The target is a pyridoxamine 5'-phosphate oxidase family protein from Yinghuangia.

Target sequence: MAELDRAEAMALLGGVEVGRVVFSQAALPAVRPVNFAVLGMDVVFRTRGGSPLARALDGNVVAFEADELDPADRTGWSVVVTGLAEVLGPGAEYDLLEATLPAPWAPGAYDRVVRIRVQLVTGRRIPRAGEDVRQPRLPSAGPASG

Starting minibinder: GEGELLDRVERARVFAKLRREYMRKATSQDLTSEELDRFEEAADALQAEVLAIPDGTITRAELKAEIRRRFDEALA

Predicted starting complex, target first:
Amino acid sequence: MAELDRAEAMALLGGVEVGRVVFSQAALPAVRPVNFAVLGMDVVFRTRGGSPLARALDGNVVAFEADELDPADRTGWSVVVTGLAEVLGPGAEYDLLEATLPAPWAPGAYDRVVRIRVQLVTGRRIPRAGEDVRQPRLPSAGPASG
Amino acid sequence: GEGELLDRVERARVFAKLRREYMRKATSQDLTSEELDRFEEAADALQAEVLAIPDGTITRAELKAEIRRRFDEALA
Repeated sequence: MAELDRAEAMALLGGVEVGRVVFSQAALPAVRPVNFAVLGMDVVFRTRGGSPLARALDGNVVAFEADELDPADRTGWSVVVTGLAEVLGPGAEYDLLEATLPAPWAPGAYDRVVRIRVQLVTGRRIPRAGEDVRQPRLPSAGPASG
Repeated sequence: GEGELLDRVERARVFAKLRREYMRKATSQDLTSEELDRFEEAADALQAEVLAIPDGTITRAELKAEIRRRFDEALA
């Protein structure tokens, strides 16, 4: 396993459309798969207004995870971000954020957007067989071949 | 269609889809963290420009072409 730096982790996150919000509900860990988008340092996804999920997220610190794993090659990556979630209702900001989201895979009455303002980023890569895994990628210390 | 003049929400939707496509492209290349940061910064700036285009002045085809041109340039 190789550690991803922040830029690589956020770029990988921005290239996929399904992830999991991880949060606390009634003092228990909970996980919900969602269709999402990345906008700068924000993770956004849809929810239903007035739901227990919306109440559990709004104003709270949550985690969000996405990954892309290849079982045949035993390679891939995973990214976890942590930050403050805010639930946004209808309005101009909602309209712009909602437009960025992929079509939801599950039908539903989605009338809110959750925005997670990312503060912490952790990413890991499963390298292909034979790759060197001892050194995280550095901004100026990448492969000499550039 | 491709000749339809777009409002701000429609422009945002076109940009988001292309941004996702290009983020996958960028991560498939062996870019340094600094190069990825520069690409992300360029993408954020382009988003602001796209949202600032007046409603009803750009077609879907024209917008897609300009966004692709700018993203290709940012990855060069």

All structures and outcomes below are computed predictions, and none has been tested experimentally.

Problem. The reference is the best design so far, at first the starting binder. Rank alanine in place of Thr27, in the binder's first helix, against it: which is predicted to bind more strongly?

Solution. The reference is predicted to bind more strongly, so Thr27 stays. Neither design can be placed reliably on the target, so contacts cannot explain the difference.

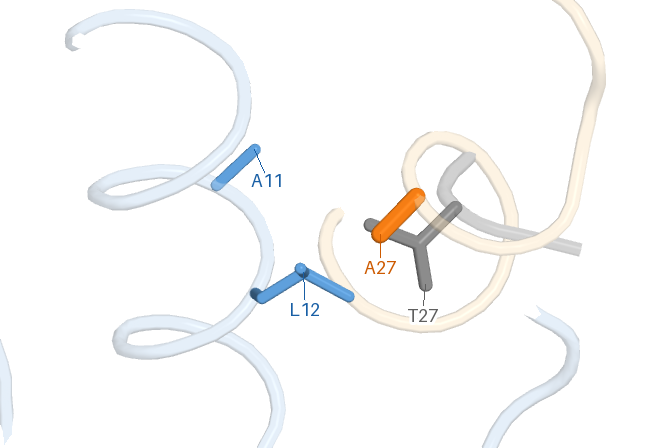
Alanine in place of Thr27, with the old side chain in gray, the new one in orange and target residues Ala11 and Leu12 in blue. In every panel, a dashed line is a polar contact in that particular model; some don't hold up in repeat predictions, and the text doesn't count them.

Problem. Choose one label for glutamate in place of Asp37, in the binder's second helix: beneficial, detrimental or neutral.

Solution. Beneficial, by prediction, and this design becomes the reference. The binder now takes a well-defined position, with Glu37 resting against target Ala7. Glutamate keeps the charge and adds one methylene group, so its extra reach may help, though there is no reliable earlier contact to compare.

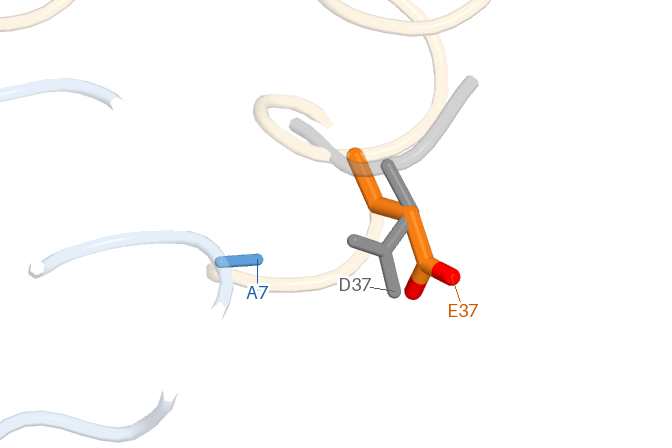
Glutamate in place of Asp37, beside target Ala7.

Problem. Is the design with asparagine in place of Arg20, in the binder's first helix, going to bind worse?

Solution. Yes, it is predicted to bind far worse, and Arg20 stays. The arginine lies against target Gly15, Glu17 and Pro102, whereas the edited binder has no dependable placement. Asparagine is probably too short to span that surface, and it lacks a positive charge to complement target Glu17.

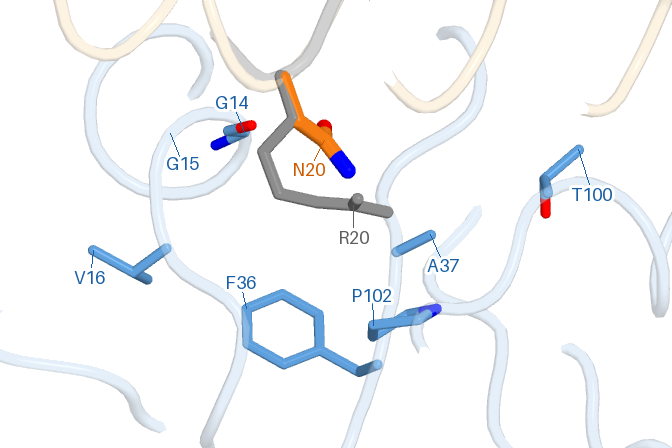
Asparagine in place of Arg20, overlaid on the reference's pose, with target residues including Gly15, Val16 and Pro102.

Problem. Describe how the design with isoleucine in place of the binder's Thr27 binds compared with the reference.

Solution. It is expected to bind far more weakly, and the edit is dropped. In the reference, Thr27 nestles against target Ala11 and Leu12; with isoleucine, the binder's position becomes uncertain. Those neighbors are nonpolar, yet both alanine and isoleucine fall short here, suggesting that threonine's particular size or its hydroxyl matters.

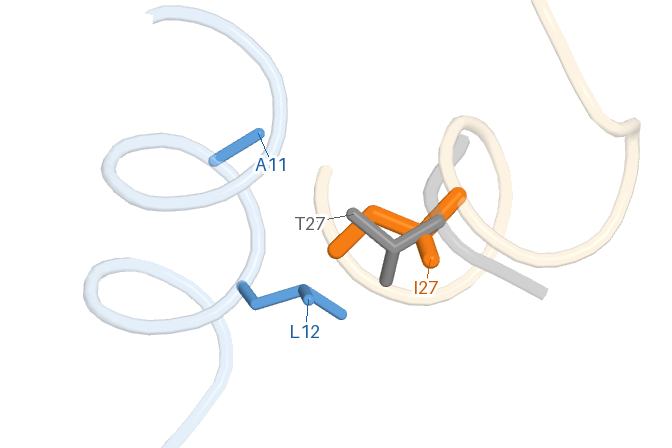
Isoleucine in place of Thr27, beside target Ala11 and Leu12.

Problem. The binder takes glutamate in place of Arg8 in its first helix, plus leucine in place of Glu40, arginine in place of Glu41 and phenylalanine in place of Ala42 in its second. Keep or toss, binding-wise?

Solution. Keep; predicted binding improves greatly, and all four edits enter the reference. Binder Glu8 settles against target Leu96, which Arg8 only grazes. Binder Leu40 trades glutamate's hydrogen bond to the backbone of target Ala11 for packing on target Ala7 and Ala11, a nonpolar patch that suits leucine. Binder positions 41 and 42 make no lasting target contact before or after. A close approach between like charges, involving binder Arg13, also disappears. No single edit can take the credit.

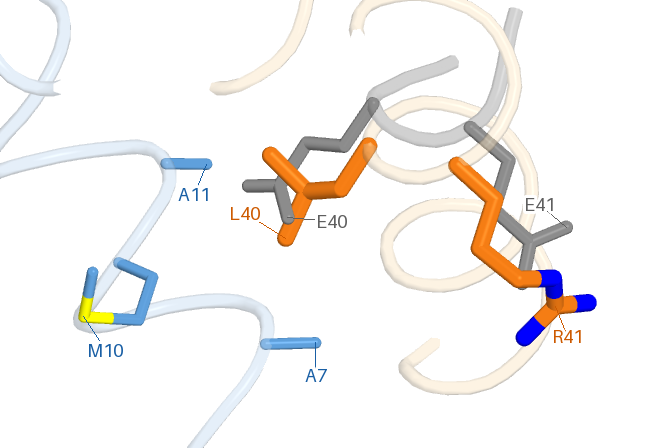
Leucine in place of Glu40 and arginine in place of Glu41, with target Ala7, Met10 and Ala11.

Problem. The binder takes lysine in place of both Arg24 and Thr27 in its first helix, with aspartate in place of Leu36 and methionine in place of Gln47 in its second. Does this do anything to binding at all?

Solution. Yes, it sharply weakens predicted binding, and the reference stands. Binder Arg24 hydrogen-bonds to the backbone of target Gly15 and forms a salt bridge with target Glu68; Lys24 merely brushes Gly15. Binder Lys27 takes over that bridge and still meets target Leu12, but loses Ala11. Binder Leu36 leans on target Glu8, while Asp36 makes only faint contacts and brings a like charge near it.

There are gains too: binder Met47 sits more fully on target Leu39, and binder Arg20 hydrogen-bonds to the backbone of target Thr100. The losses presumably outweigh them, but the blame cannot be divided among the edits.

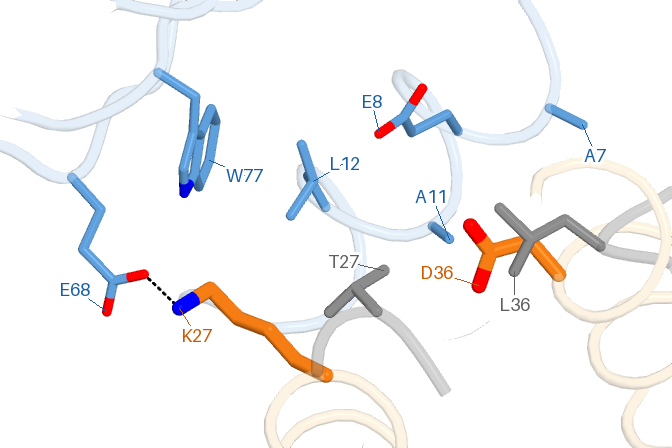
Lysine in place of Thr27 and aspartate in place of Leu36, with target residues including Glu8, Leu12 and Glu68.

Problem. Rank isoleucine in place of the binder's Leu36 against the reference: which binds more strongly?

Solution. Neither; they look equivalent in the prediction, and Leu36 stays. Isoleucine preserves the contact with target Glu8 and adds one with Ala7. Either nonpolar side chain seems adequate against this target helix.

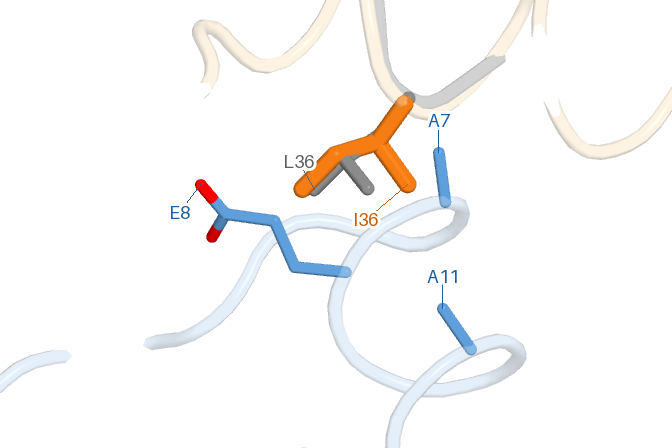
Isoleucine in place of Leu36, with target Ala7, Glu8 and Ala11.

Problem. Choose one label for histidine in place of Ala16, in the binder's first helix: beneficial, detrimental or neutral.

Solution. Neutral, as modelled, so Ala16 remains. Alanine touches target Thr100, and histidine reaches target Leu39 as well. There appears to be room for a ring here, but no clear reward for supplying one.

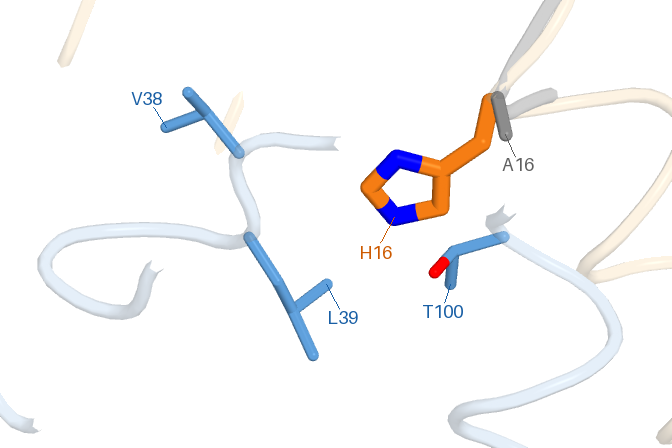
Histidine in place of Ala16, with target Val38, Leu39 and Thr100.

Problem. Is the design with tryptophan in place of Ser33, in the binder's second helix, going to bind worse?

Solution. Yes, its predicted binding is worse, and Ser33 stays. Serine hydrogen-bonds to target Asp5, while tryptophan loses that bond and lies against target Asp5 and Arg137. A bulky, largely nonpolar ring is probably a poorer partner for these charged residues than a small hydroxyl.

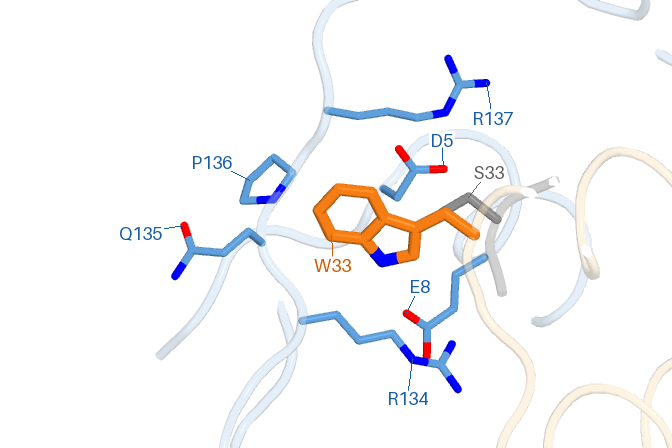
Tryptophan in place of Ser33, with target residues including Asp5, Glu8 and Arg137.

Problem. The binder takes tryptophan in place of both Val9 and Thr27 and serine in place of Arg20 in its first helix, plus lysine in place of Ser33 in its second. Describe how it binds compared with the reference.

Solution. It is predicted to bind far more weakly, and none of the edits is kept. In the reference, binder Val9 meets target Asp95, Arg20 meets target Gly15 and Glu17, Thr27 meets target Ala11 and Leu12, and Ser33 hydrogen-bonds to target Asp5. The edited binder finds no convincing position. Three of these sites have already proved sensitive to single edits, so several losses may contribute.

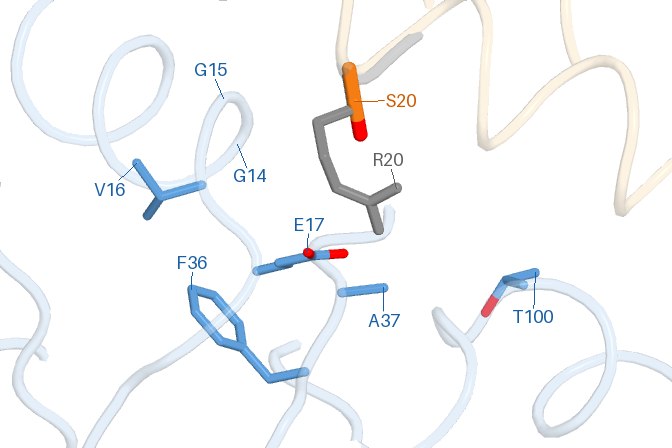
Serine in place of Arg20, overlaid on the reference's pose, with target residues including Gly15, Val16 and Glu17.

Problem. Asparagine in place of Met23, in the binder's first helix: keep or toss, binding-wise?

Solution. Either. Predicted binding is essentially unaffected, and the reference retains Met23. Methionine covers target Ala11 and Gly14; asparagine still touches Gly14 and hydrogen-bonds to the backbone of Ala11. The new bond may offset the lost nonpolar contact.

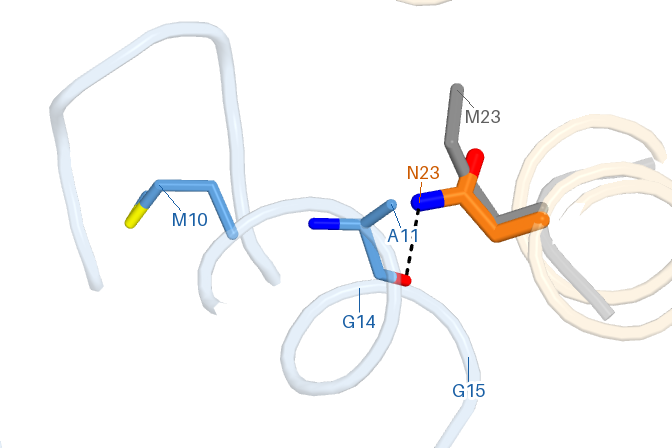
Asparagine in place of Met23, with target Met10, Ala11, Gly14 and Gly15.

Problem. Does aspartate in place of the binder's Glu37 do anything to binding at all?

Solution. Not really, it is predicted to be neutral, and Glu37 stays. Both side chains now only skim target Ala7. This undoes an edit that helped earlier, so its value seems to depend on context. Perhaps the extra reach matters less now that binder Leu40 covers the same alanine.

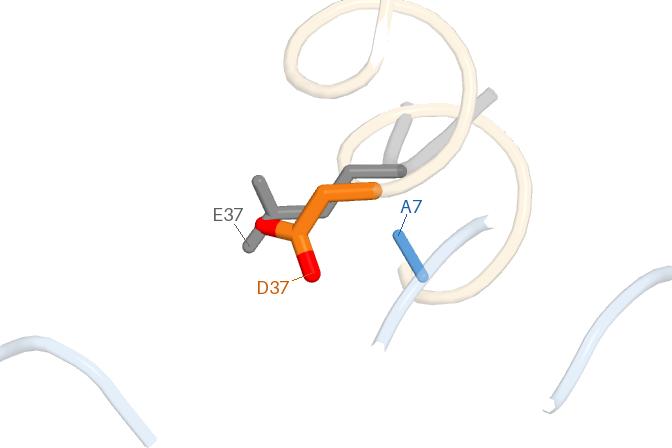
Aspartate in place of Glu37, beside target Ala7.

Problem. Rank tyrosine in place of Arg19, in the binder's first helix, against the reference: which binds more strongly?

Solution. Neither; their computed binding is about equal, and Arg19 remains. Arginine donates a hydrogen bond to the backbone of target Val38, whereas tyrosine makes only glancing contact with target Gly14 and Val38. That bond appears dispensable, though the contacts do not show why.

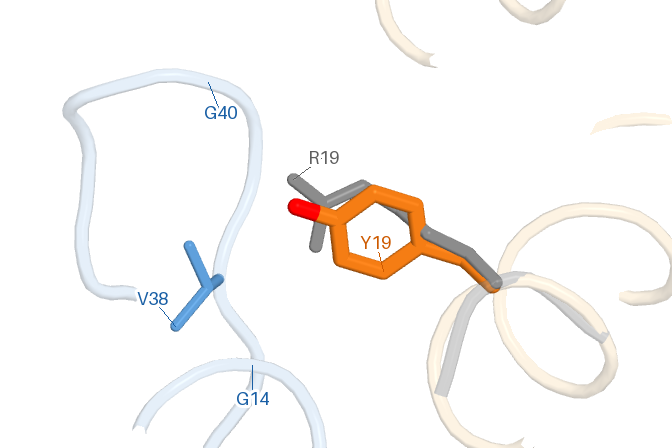
Tyrosine in place of Arg19, with target Gly14, Val38 and Gly40.

Problem. Choose one label for glutamate in place of Asp44, in the binder's second helix: beneficial, detrimental or neutral.

Solution. Neutral, according to the prediction, so Asp44 stays. The longer glutamate rests on target Gly40, which aspartate hardly reaches. A charged side chain probably gains little from touching a loop glycine.

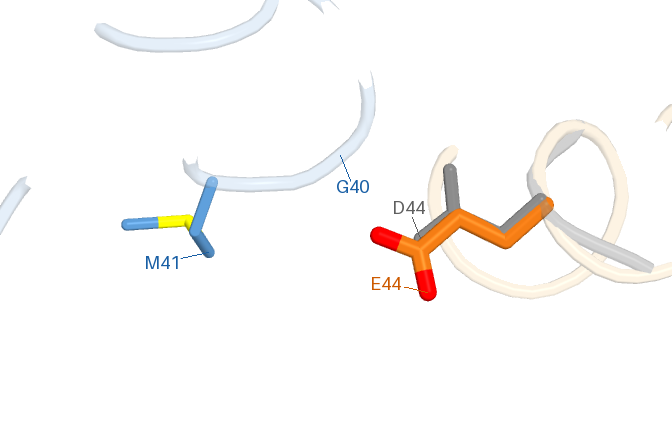
Glutamate in place of Asp44, with target Gly40 and Met41.

Problem. Is the design with serine in place of the binder's Ala16 going to bind worse?

Solution. No, it is expected to bind about equally, and Ala16 is retained. Serine keeps the contact with target Thr100 and adds a hydrogen bond to its backbone. That bond may simply replace one with water; as with histidine here, an added contact brings no clear gain.

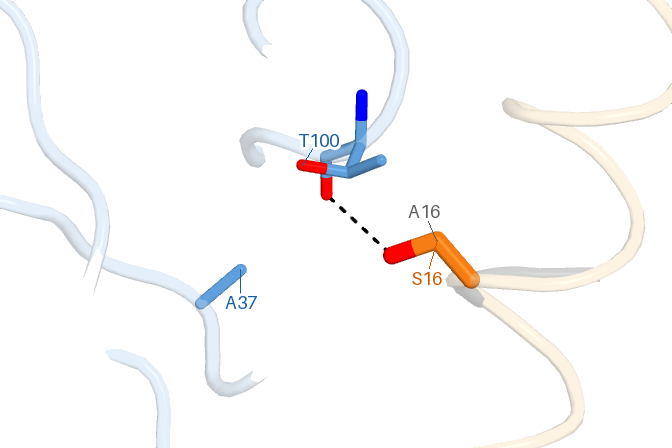
Serine in place of Ala16, with target Ala37 and Thr100.

Problem. Describe how the design with phenylalanine in place of Gln47, in the binder's second helix, binds compared with the reference.

Solution. It is predicted to bind more tightly and becomes the reference. Glutamine scarcely reaches target Leu39, while the phenyl ring presses against it, a good nonpolar match that plausibly explains the gain. Elsewhere, binder Arg20 gains a hydrogen bond to the backbone of target Val16, and binder Leu51 meets target Leu96. Methionine also reached target Leu39 in a design that fared far worse, but three accompanying edits obscure its effect.

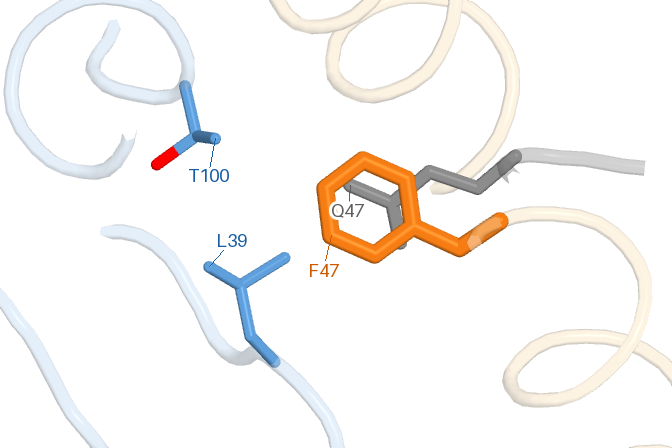
Phenylalanine in place of Gln47, with target Leu39 and Thr100.

This design is the best overall, with a confidently modelled interface and far better predicted binding than the starting binder. It carries forward Glu8, Glu37, Leu40, Arg41, Phe42 and Phe47.

Final sequence: GEGELLDEVERARVFAKLRREYMRKATSQDLTSEELERFLRFADALFAEVLAIPDGTITRAELKAEIRRRFDEALA

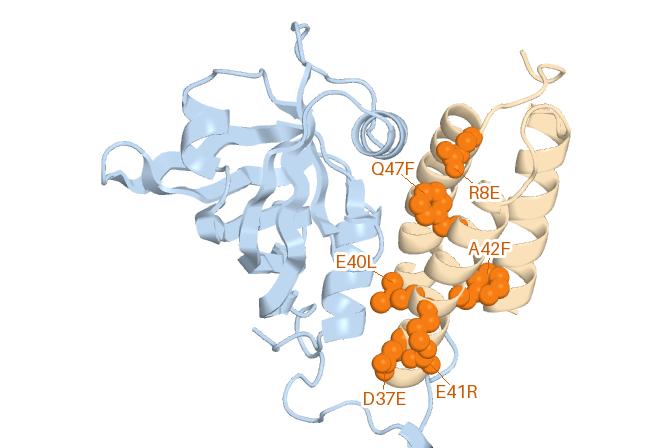
The final complex, with the target in pale blue, the binder in pale orange and side chains that differ from the start as orange spheres.

On the binder's first helix, the predictions favor a long, positive arginine at position 20, reaching the target's Gly15 to Glu17 stretch and Phe36 backbone, and a compact threonine at 27 against target Ala11 and Leu12. On the second, they favor a small hydrogen-bonding serine at 33 for target Asp5 and a nonpolar ring at 47 for target Leu39. Leucine or isoleucine serves at 36. Binder Leu40 on target Ala7 and Ala11, Glu8 on target Leu96 and Arg24 paired with target Glu68 also look useful, though that evidence comes only from grouped edits.

Binder positions 16, 19, 23 and 44 tolerate the alternatives tried, as does 37 in the improved interface. The predictions argue against shortening binder Arg20, putting alanine or isoleucine at 27, or placing a bulky ring at 33, and they give no reason to expect tighter binding from every added contact.